# A Two-Helix Minibinder on a Cyclophilin-like Domain

The binder covered a patch of a cyclophilin-like domain-containing protein where short strands meet several loops. Phenylalanines, histidines and a tryptophan lay in the middle, with polar and charged side chains all around. Every structure and outcome described here was computed, so each statement about binding is a prediction and not a measurement.

Target sequence: MSKKPILINRRALIAAGVATVLLPSLAKAQQGNEPAGQRRTDMKIRMTFGSQTMIATLYDNPSARDFYSMLPLDLTIEDFSSNEKIVHLPRKLTEEGSGPFENEQPYDLCYFKSWGNLALFCAPYEHTGLIRLGRFDEGYEALHIRGEFPVRIEPVR

Starting binder: MEKLAKEFIDSMFEGVKQFNKLIDELKKLPEDGEEKELIISHLEKPNERMKKHAYEIAEEIEKLLKQ

The two are predicted to dock like this:
């Protein structure tokens, strides 16, 4: 009768693993009919603050290319709200070809036109004036760490 | 006019940030329980609405300045 605790732990681990794998796959499936300017590229960036490292892949759009062309950058990452961190850019990006987008997902890497900042979401969001530059592939749990930090943003080769 | 519009947008977004910082301070208080969670959720919802309106207002101001 003492064998049940081990089975419960193994089942919990399997369920957690399956949920984790399915969530990323479901998000990608929801973006299956990608509009122009939301196709992934080989432009990868690394954002480092404190002991944290995040990796994002940028989309094929003029604003994302403009952002990438400015790298590397040493800036400040800070909290804006419970689901959003921001990084102010040293200049505004091009808005060429931008427009509304759908399928907002946690861990999207966006740019807000009116204030000239990156907007990094770690939960569901819906806001006007955004351009989606890409999304985080790795390390995005760091977005839940509260505080204001120096951040380095650089290309990954 | 552009300077005044930028100052307004900056002040509005700084207000959203400061409200969120106050919520973060409340979360750090040692009390635990359903009452604390309820109070925090009642502050987080208006803060998110403030943020949503700030995004909309800033974009509208920028559109008017580009005319």
């Amino acid at each position: 009768m003492s064998k049940k605790p081990i089975l419960i732990n193994r089942r919990a681990l399997i369920a957690a693993g399956v949920a984790t794998v399915l969530l990323p796959s479901l998000a990608k499936a929801q973006q299956g009919n990608e509009p122009a300017g939301q196709r992934r590229t080989d432009m990868k960036i690394r954002m480092t603050f404190g002991s944290q490292t995040m990796i994002a892949t940028l989309y094929d759009n003029p604003s994302a290319r403009d952002f990438y062309s400015m790298l590397p950058l040493d800036l400040t990452i800070e909290d804006f709200s419970s689901n959003e961190k921001i990084v102010h850019l040293p200049r505004k990006l091009t808005e060429e070809g931008s427009g509304p987008f759908e399928n907002e997902q946690p861990y999207d890497l966006c740019y807000f036109k009116s204030w000239g900042n990156l907007a990094l979401f770690c939960a569901p969001y819906e806001h006007t004036g955004l351009i989606r530059l890409g999304r985080f592939d790795e390390g995005y749990e760091a977005l839940h760490i509260r505080g204001e930090f120096p951040v380095r943003i650089e290309p990954v080769r | 006019m552009e300077k005044l519009a930028k100052e307004f947008i900056d002040s509005m977004f700084e207000g959203v940030k400061q409200f969120n910082k106050l919520i973060d301070e409340l979360k750090k208080l040692p009390e635990d329980g359903e009452e604390k969670e309820l109070i925090i959720s009642h502050l987080e919802k208006p803060n998110e609405r403030m943020k949503k309106h700030a995004y909309e207002i800033a974009e509208e101001i920028e559109k008017l300045l580009k005319q």

The binder had 67 residues, so all higher numbers below belong to the target. Each variant was built on the running best and compared with it.

## The second helix against the target's E84 and H127

The first variant was V16Q+N20Y+Y55L. V16 had rested on target F80, and N20 had touched F80 and S81 and hydrogen-bonded to R146. Y55 had hydrogen-bonded to E84 while lying against F112, H127 and L130. The combination was predicted to be very harmful, and the starting design stayed. No reliable complex emerged. Leucine lacks tyrosine's ring and hydroxyl, but any of the replacements could have been responsible.

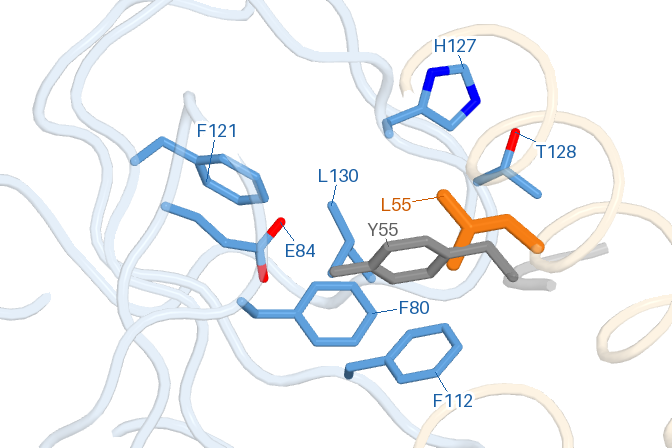
Y55L near target E84, F112 and H127, with the old side chain gray, the new one orange and target residues blue. Here and below, any dashes link polar atoms that lie close in one sampled model; the text counts only contacts that most of the models share.

In E44Q+K51R+E59A, the old E44 had only grazed target S82. K51 had lain against F80, S81 and H127, hydrogen-bonded to S81 and N83, and formed a salt bridge with E84. E59 had paired with K113 and touched T128 and G129. This variant was predicted to be harmful and was dropped. Its placement was uncertain. Arginine may have fitted lysine's niche poorly, or alanine may have given up useful polar contacts.

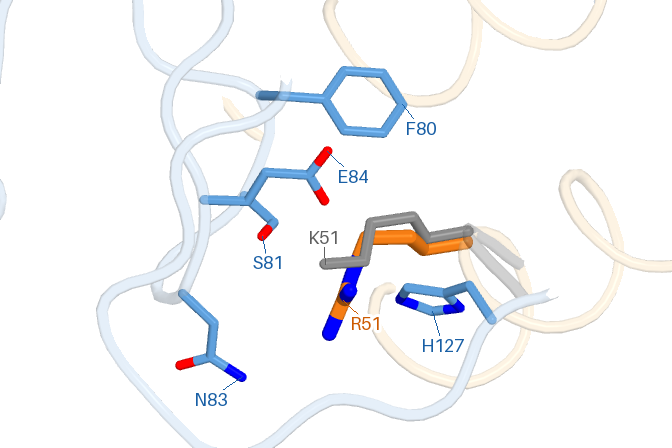
K51R among target F80, S81, N83, E84 and H127.

E56Y+E59Q+K66L replaced a residue at the fringe of target T128, the partner of K113, and a lysine paired with E95. The prediction was again harmful, leaving the start in place. No trustworthy pose was found, although neutral side chains at 59 and 66 could not have kept those salt bridges.

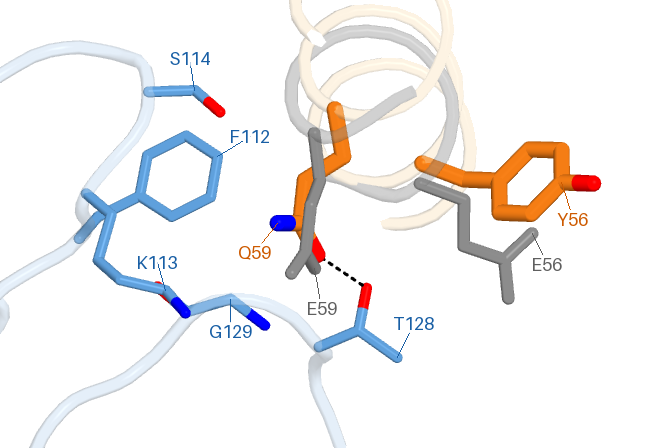
E59Q and E56Y beside target K113, T128 and G129.

## The target's aromatic patch and its flanks

F13E+N20S altered the first helix, where F13 had nestled against target F80, F112 and W115, and N20 had bonded to R146. The pair was predicted to be helpful and became the running best. E13 kept F80 and W115, left F112 and hydrogen-bonded to H88, while S20 bonded to the backbone of S81. Binder D10 lost its bond to W115, but I9 gained one through the backbone. The smaller serine may have let the helix settle better, though neither replacement was tested alone.

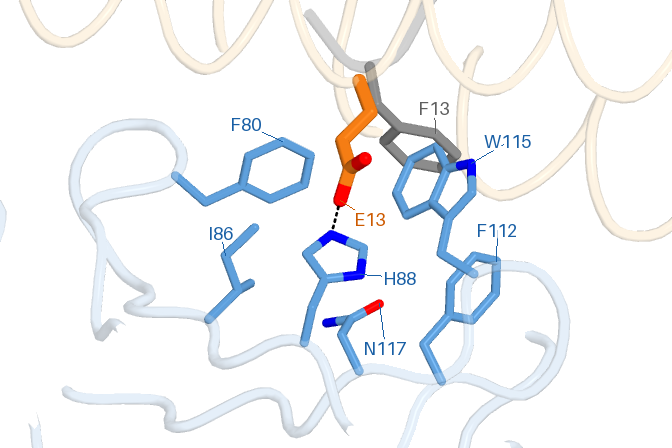
F13E near target F80, H88, F112 and W115.

S20N+Y55D restored asparagine where serine had bonded to the S81 backbone, and removed the tyrosine that met target E84, F112 and H127. It was predicted to be severely harmful and was discarded. The model could not place it reliably. Aspartate plausibly both vacated the ring's space and repelled E84.

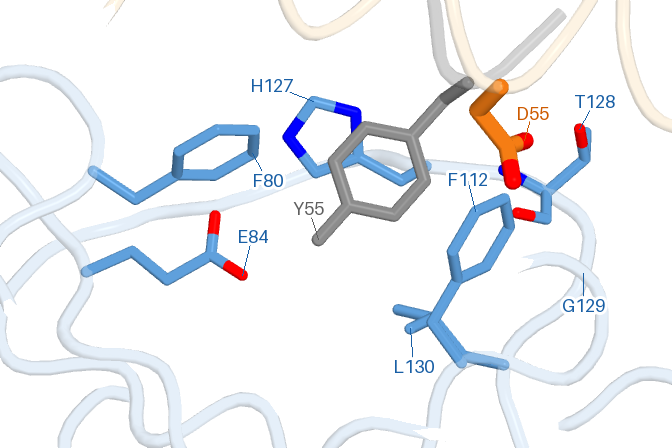
Y55D laid onto the earlier pose, near target E84, F112 and H127.

Next came I9S+E13M+K52S. I9 had leaned on target W115 and made a backbone hydrogen bond with it, E13 had touched F80, H88 and W115, and K52 had rested on H127. Predicted to be helpful, this variant became the running best. S9 hydrogen-bonded to W115, M13 met the same rings as E13, and S52 only brushed H127. Binder K17 took over hydrogen bonding to H88, while E59 lost its salt bridge to K113. Flexible, nonpolar methionine probably suited the aromatic surroundings, but the credit could not be divided.

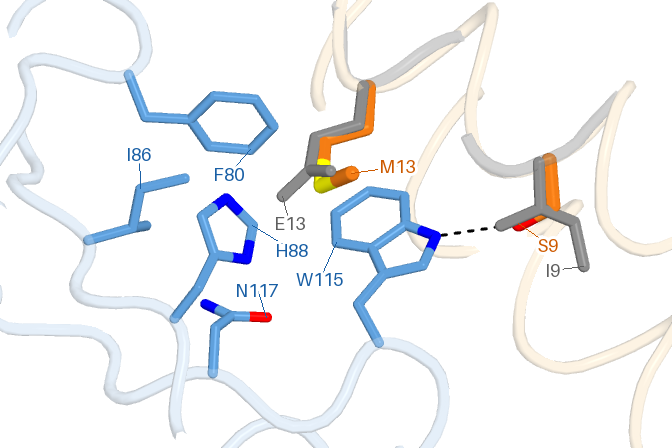
E13M and I9S beside target F80, H88 and W115.

## Along the second helix

D24S+Y55D+A58I+E59K changed D24, the partner of target R146, together with Y55 beside E84. It also replaced A58, which sat against F112 and W115, and E59, now hydrogen-bonded to T128 and the G129 backbone. The set was predicted to be very harmful and was rejected. With no dependable pose, the cause remained open among lost polar partners, the missing ring and crowding at 58.

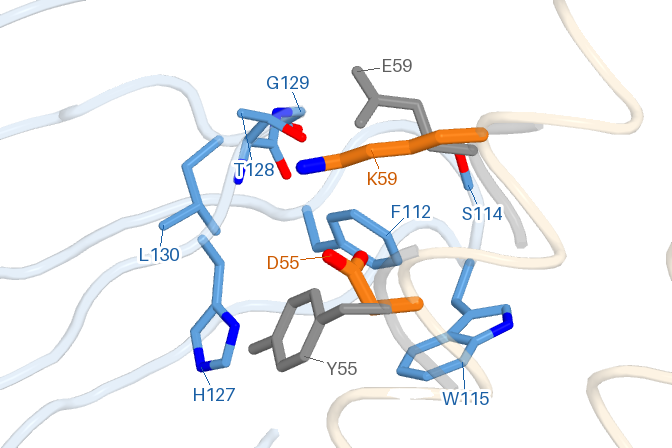
Y55D and E59K laid onto the earlier pose, near target F112, H127, T128 and G129.

In L38K+N47L+E56D, neither L38 nor E56 had held a lasting target contact, and N47 had just reached S81. The variant was predicted to be harmless but no improvement, so it was not kept. L47 lay against S81, D56 skimmed T128 and K38 stayed clear. Binder A58 gained a backbone bond to S114 and K66 a salt bridge to E95, yet these added contacts brought no evident benefit.

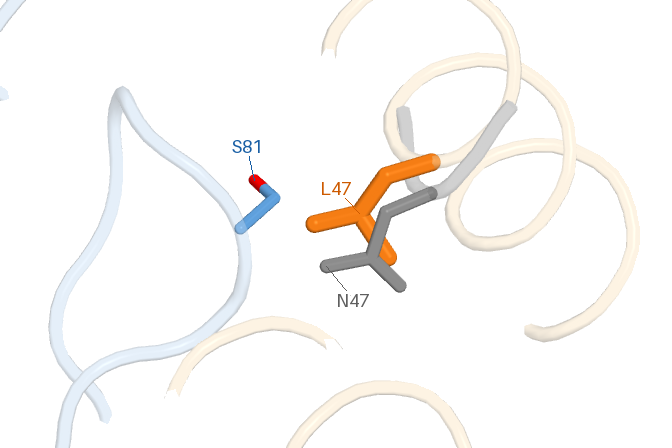
N47L next to target S81.

A54L+E62Q replaced an alanine touching target W115 and a glutamate that paired with K92 and hydrogen-bonded to S114, close to the like-charged E95. The result was predicted to be strongly harmful, and the running best stood. L54 still touched W115 and Q62 still touched S114, but the salt bridge and hydrogen bond at 62 were gone. So were the bonds from S9 to W115, K17 to H88 and E59 to T128, suggesting that leucine's bulk or the lost charge had shifted the binder.

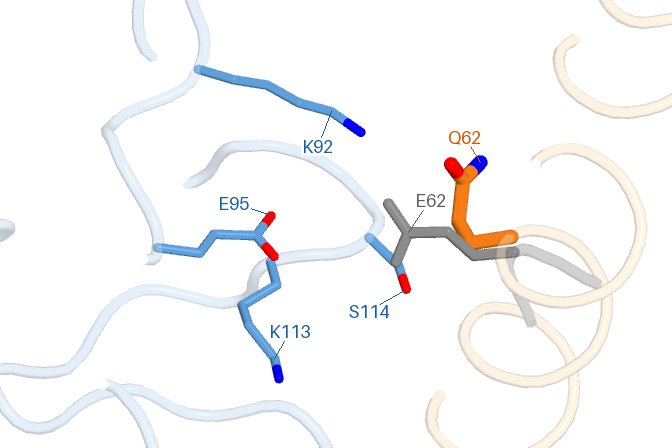
E62Q among target K92, E95, K113 and S114.

## The binder's position 55 and the target's F80 loop

V16I+Y55F enlarged the valine against target F80 and S81 and removed the hydroxyl that bonded to E84. These modest replacements were predicted to be very harmful and were not retained. No convincing complex formed in the model. The ring alone may have been insufficient, although crowding by isoleucine was also possible.

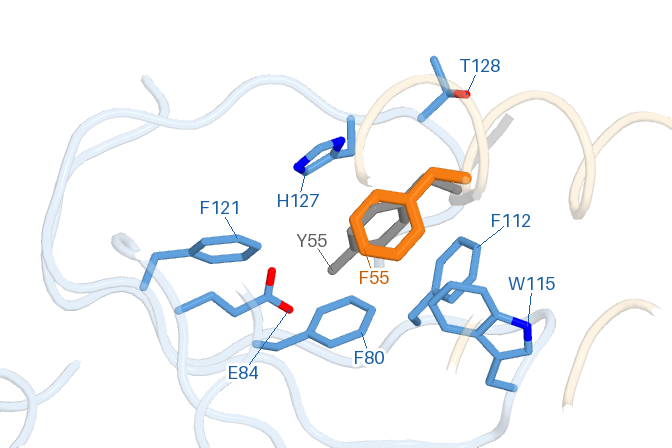
Y55F laid onto the earlier pose, near target E84, F112 and H127.

Y55F+E59Y removed the same hydroxyl along with the glutamate bonded to target T128 and G129. It too was predicted to be severely harmful and was set aside. Its pose was again unreliable. The recurrence suggested that the bond to E84 mattered, although Y55 was never replaced alone.

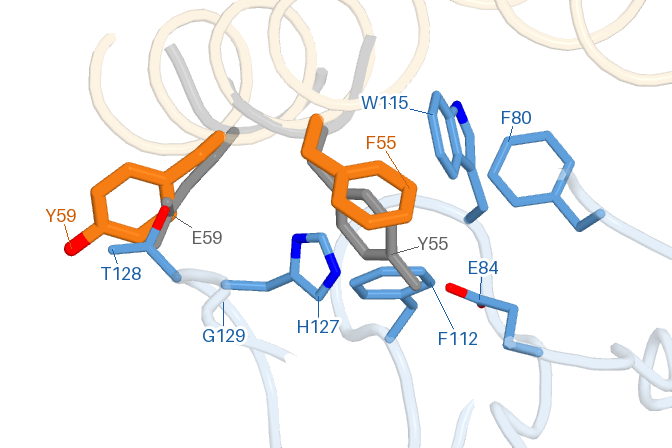
Y55F and E59Y near target E84, F112, T128 and G129.

M13R+K51E put a charge where methionine had met target F80, H88 and W115, and reversed the charge of the lysine paired with E84. The prediction was strongly harmful, so neither was carried forward. R13 touched the same rings, and E51 hydrogen-bonded to S81, N83 and H127 but brought its negative charge close to E84. Repulsion in place of a salt bridge was a likely cause. Binder K17 and S20 also lost their bonds to H88 and S81.

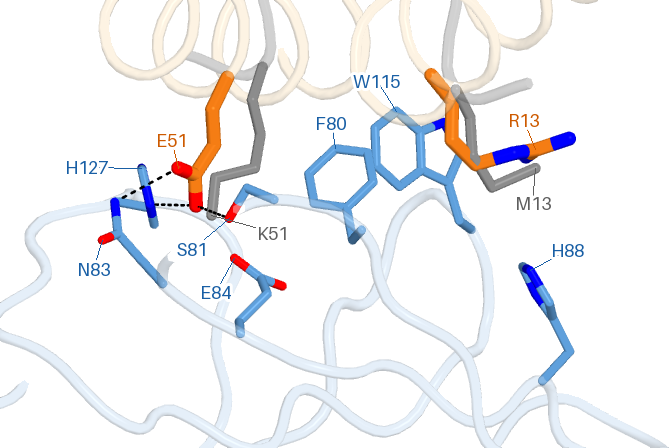
K51E and M13R with target F80, E84, H88 and W115.

Q18K+N47L+E48M+E56D involved Q18 and E56, both without regular target contacts, N47 at the edge of S81, and E48, which had hydrogen-bonded to S82. This set was predicted to be helpful and became the running best. K18 made no lasting contact, L47 rested on S81, M48 brushed S81, S82 and N83, and D56 grazed T128. The bonds from A58 to S114 and K66 to E95 reappeared. Because N47L and E56D had brought no gain alongside L38K, the difference may have come from Q18K or E48M, perhaps by reducing negative charge opposite an acidic patch. The contacts did not settle it.

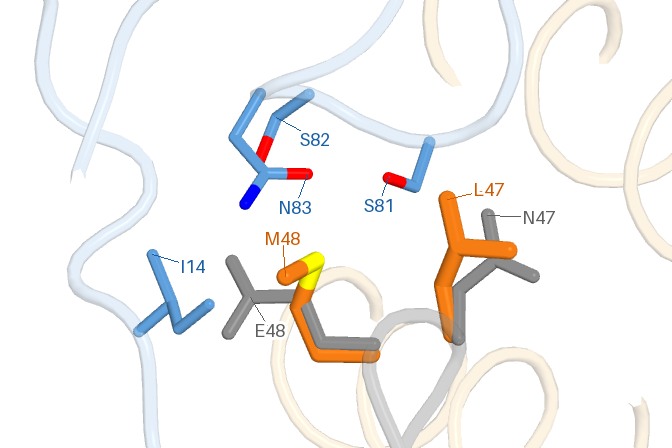
E48M and N47L beside target S81, S82 and N83, with the old binder laid onto the new pose.

## The first helix and the polar rim

S20I+E62D replaced the serine bonded to the target's S81 backbone and shortened the partner of K92 and S114. It was predicted to be harmful and was dropped. I20 pressed against D79, F80 and S81 without the hydrogen bond. D62 still touched S114 but lost its bond there and its salt bridge to K92. Together with E62Q, this suggested that position 62 needed both charge and reach.

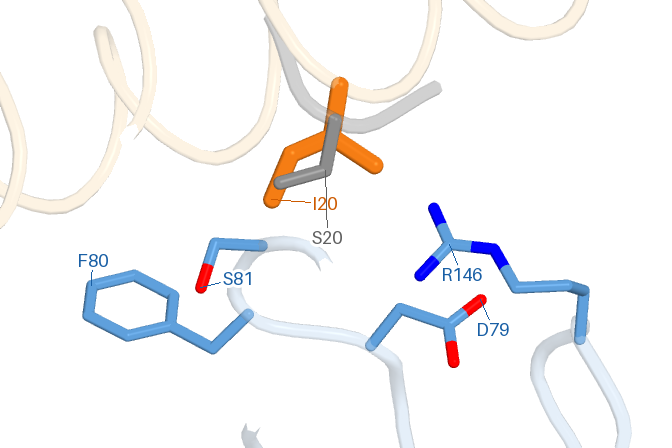
S20I near target D79, F80, S81 and R146.

In K17Y+E44V, the lysine had lain across target F80, paired with E78 and bonded to H88, whereas E44 had no persistent contact. The variant was predicted to be very harmful and was rejected. It could not be positioned with confidence. Losing the lysine's charge and flexible reach seemed the likelier explanation.

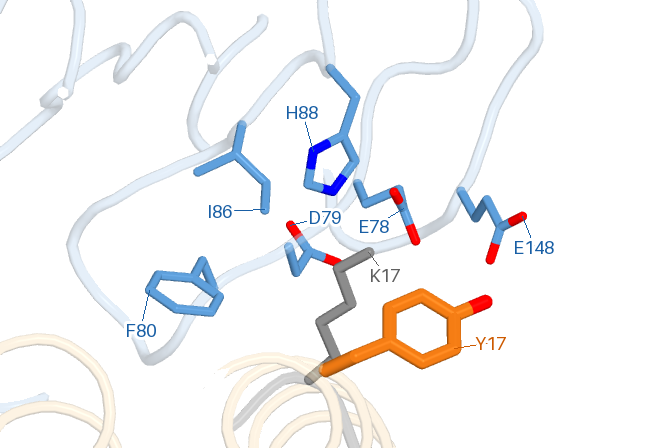
K17Y laid onto the earlier pose, near target E78, F80 and H88.

S20I+P46A+E59Y changed the serine at target S81, a proline without steady target contact, and the glutamate at T128 and G129. The predicted effect was strongly harmful, and the running best held. I20 touched F80 and S81, A46 stayed clear, and Y59 lay against F112, T128 and G129. The hydrogen bonds at 20 and 59 had vanished, and nonpolar contact apparently did not compensate. Removing proline might also have altered the helix.

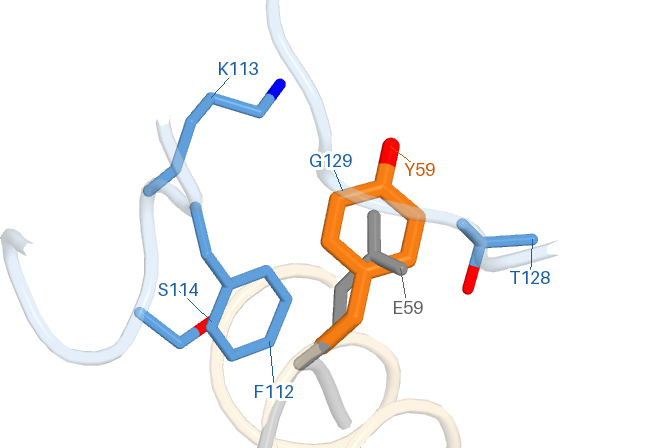
E59Y beside target F112, T128 and G129.

S20D+M48E introduced acids in place of the serine bonded to target S81 and the methionine skirting S81 to N83. This was predicted to be harmful and was not adopted. D20 kept the backbone bond and added a salt bridge to R146, while E48 only grazed S82. Binder D24 and K17 fitted less closely against R146 and H88. Extra negative charge near target D79 and E84 may have outweighed the new pairing.

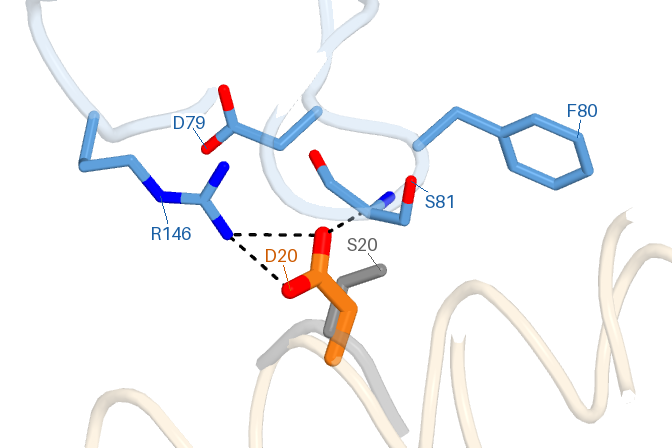
S20D near target D79, S81 and R146.

D24A+D56S removed an aspartate paired with target R146, though close to D79, and another at the margin of T128. The pair was predicted to be harmful and was discarded. A24 had no lasting contact, S56 still skimmed T128, and binder S9 lost its bond to W115. The R146 salt bridge was probably worth more than relief from D79.

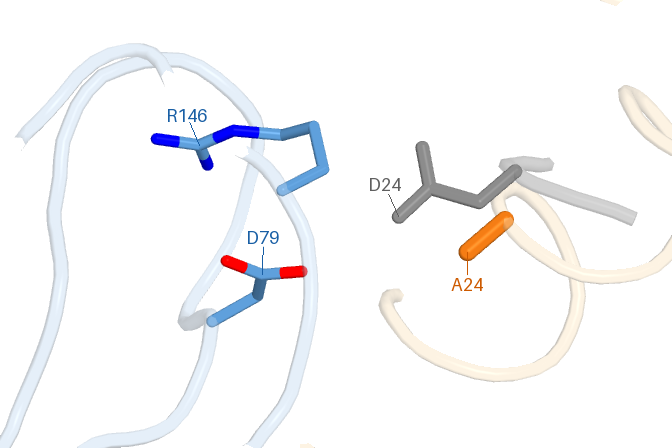
D24A beside target D79 and R146.

## The whole interface

The best design overall carried I9S+F13M+Q18K+N20S+N47L+E48M+K52S+E56D. It was predicted to bind far better than the start, with a confidently modelled interface that also included a salt bridge from binder K21 to target E148.

Final binder: MEKLAKEFSDSMMEGVKKFSKLIDELKKLPEDGEEKELIISHLEKPLMRMKSHAYDIAEEIEKLLKQ

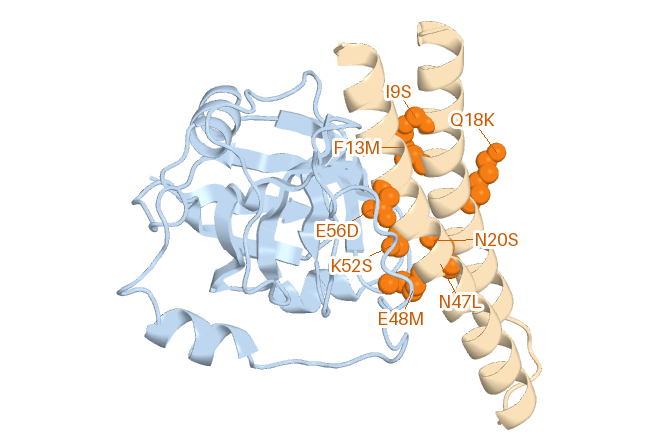
The whole final complex, with the target pale blue, the binder pale orange and side chains that differ from the start as orange spheres.

Replacements always came in groups, so each preference remained an inference. On the first helix, the predictions favored flexible methionine at 13 against target F80, H88 and W115, with compact V16 beside it. They favored small hydrogen-bonding serines at 9 and 20, lysine at 17 for E78 and H88, and aspartate at 24 for R146.

On the second helix, they favored K51 and Y55, whose charge and hydroxyl both met target E84. Alanines at 54 and 58 fitted against W115, and full-length glutamates at 59 and 62 reached T128 and G129, and K92 and S114, respectively. Nonpolar residues were accepted at 47 and 48, and position 66 kept its lysine for E95.

The predictions disfavored acids facing E84, any replacement tried for Y55, extra bulk at 16, 20, 54 or 58, and trading the rim's salt bridges and hydrogen bonds for nonpolar contact.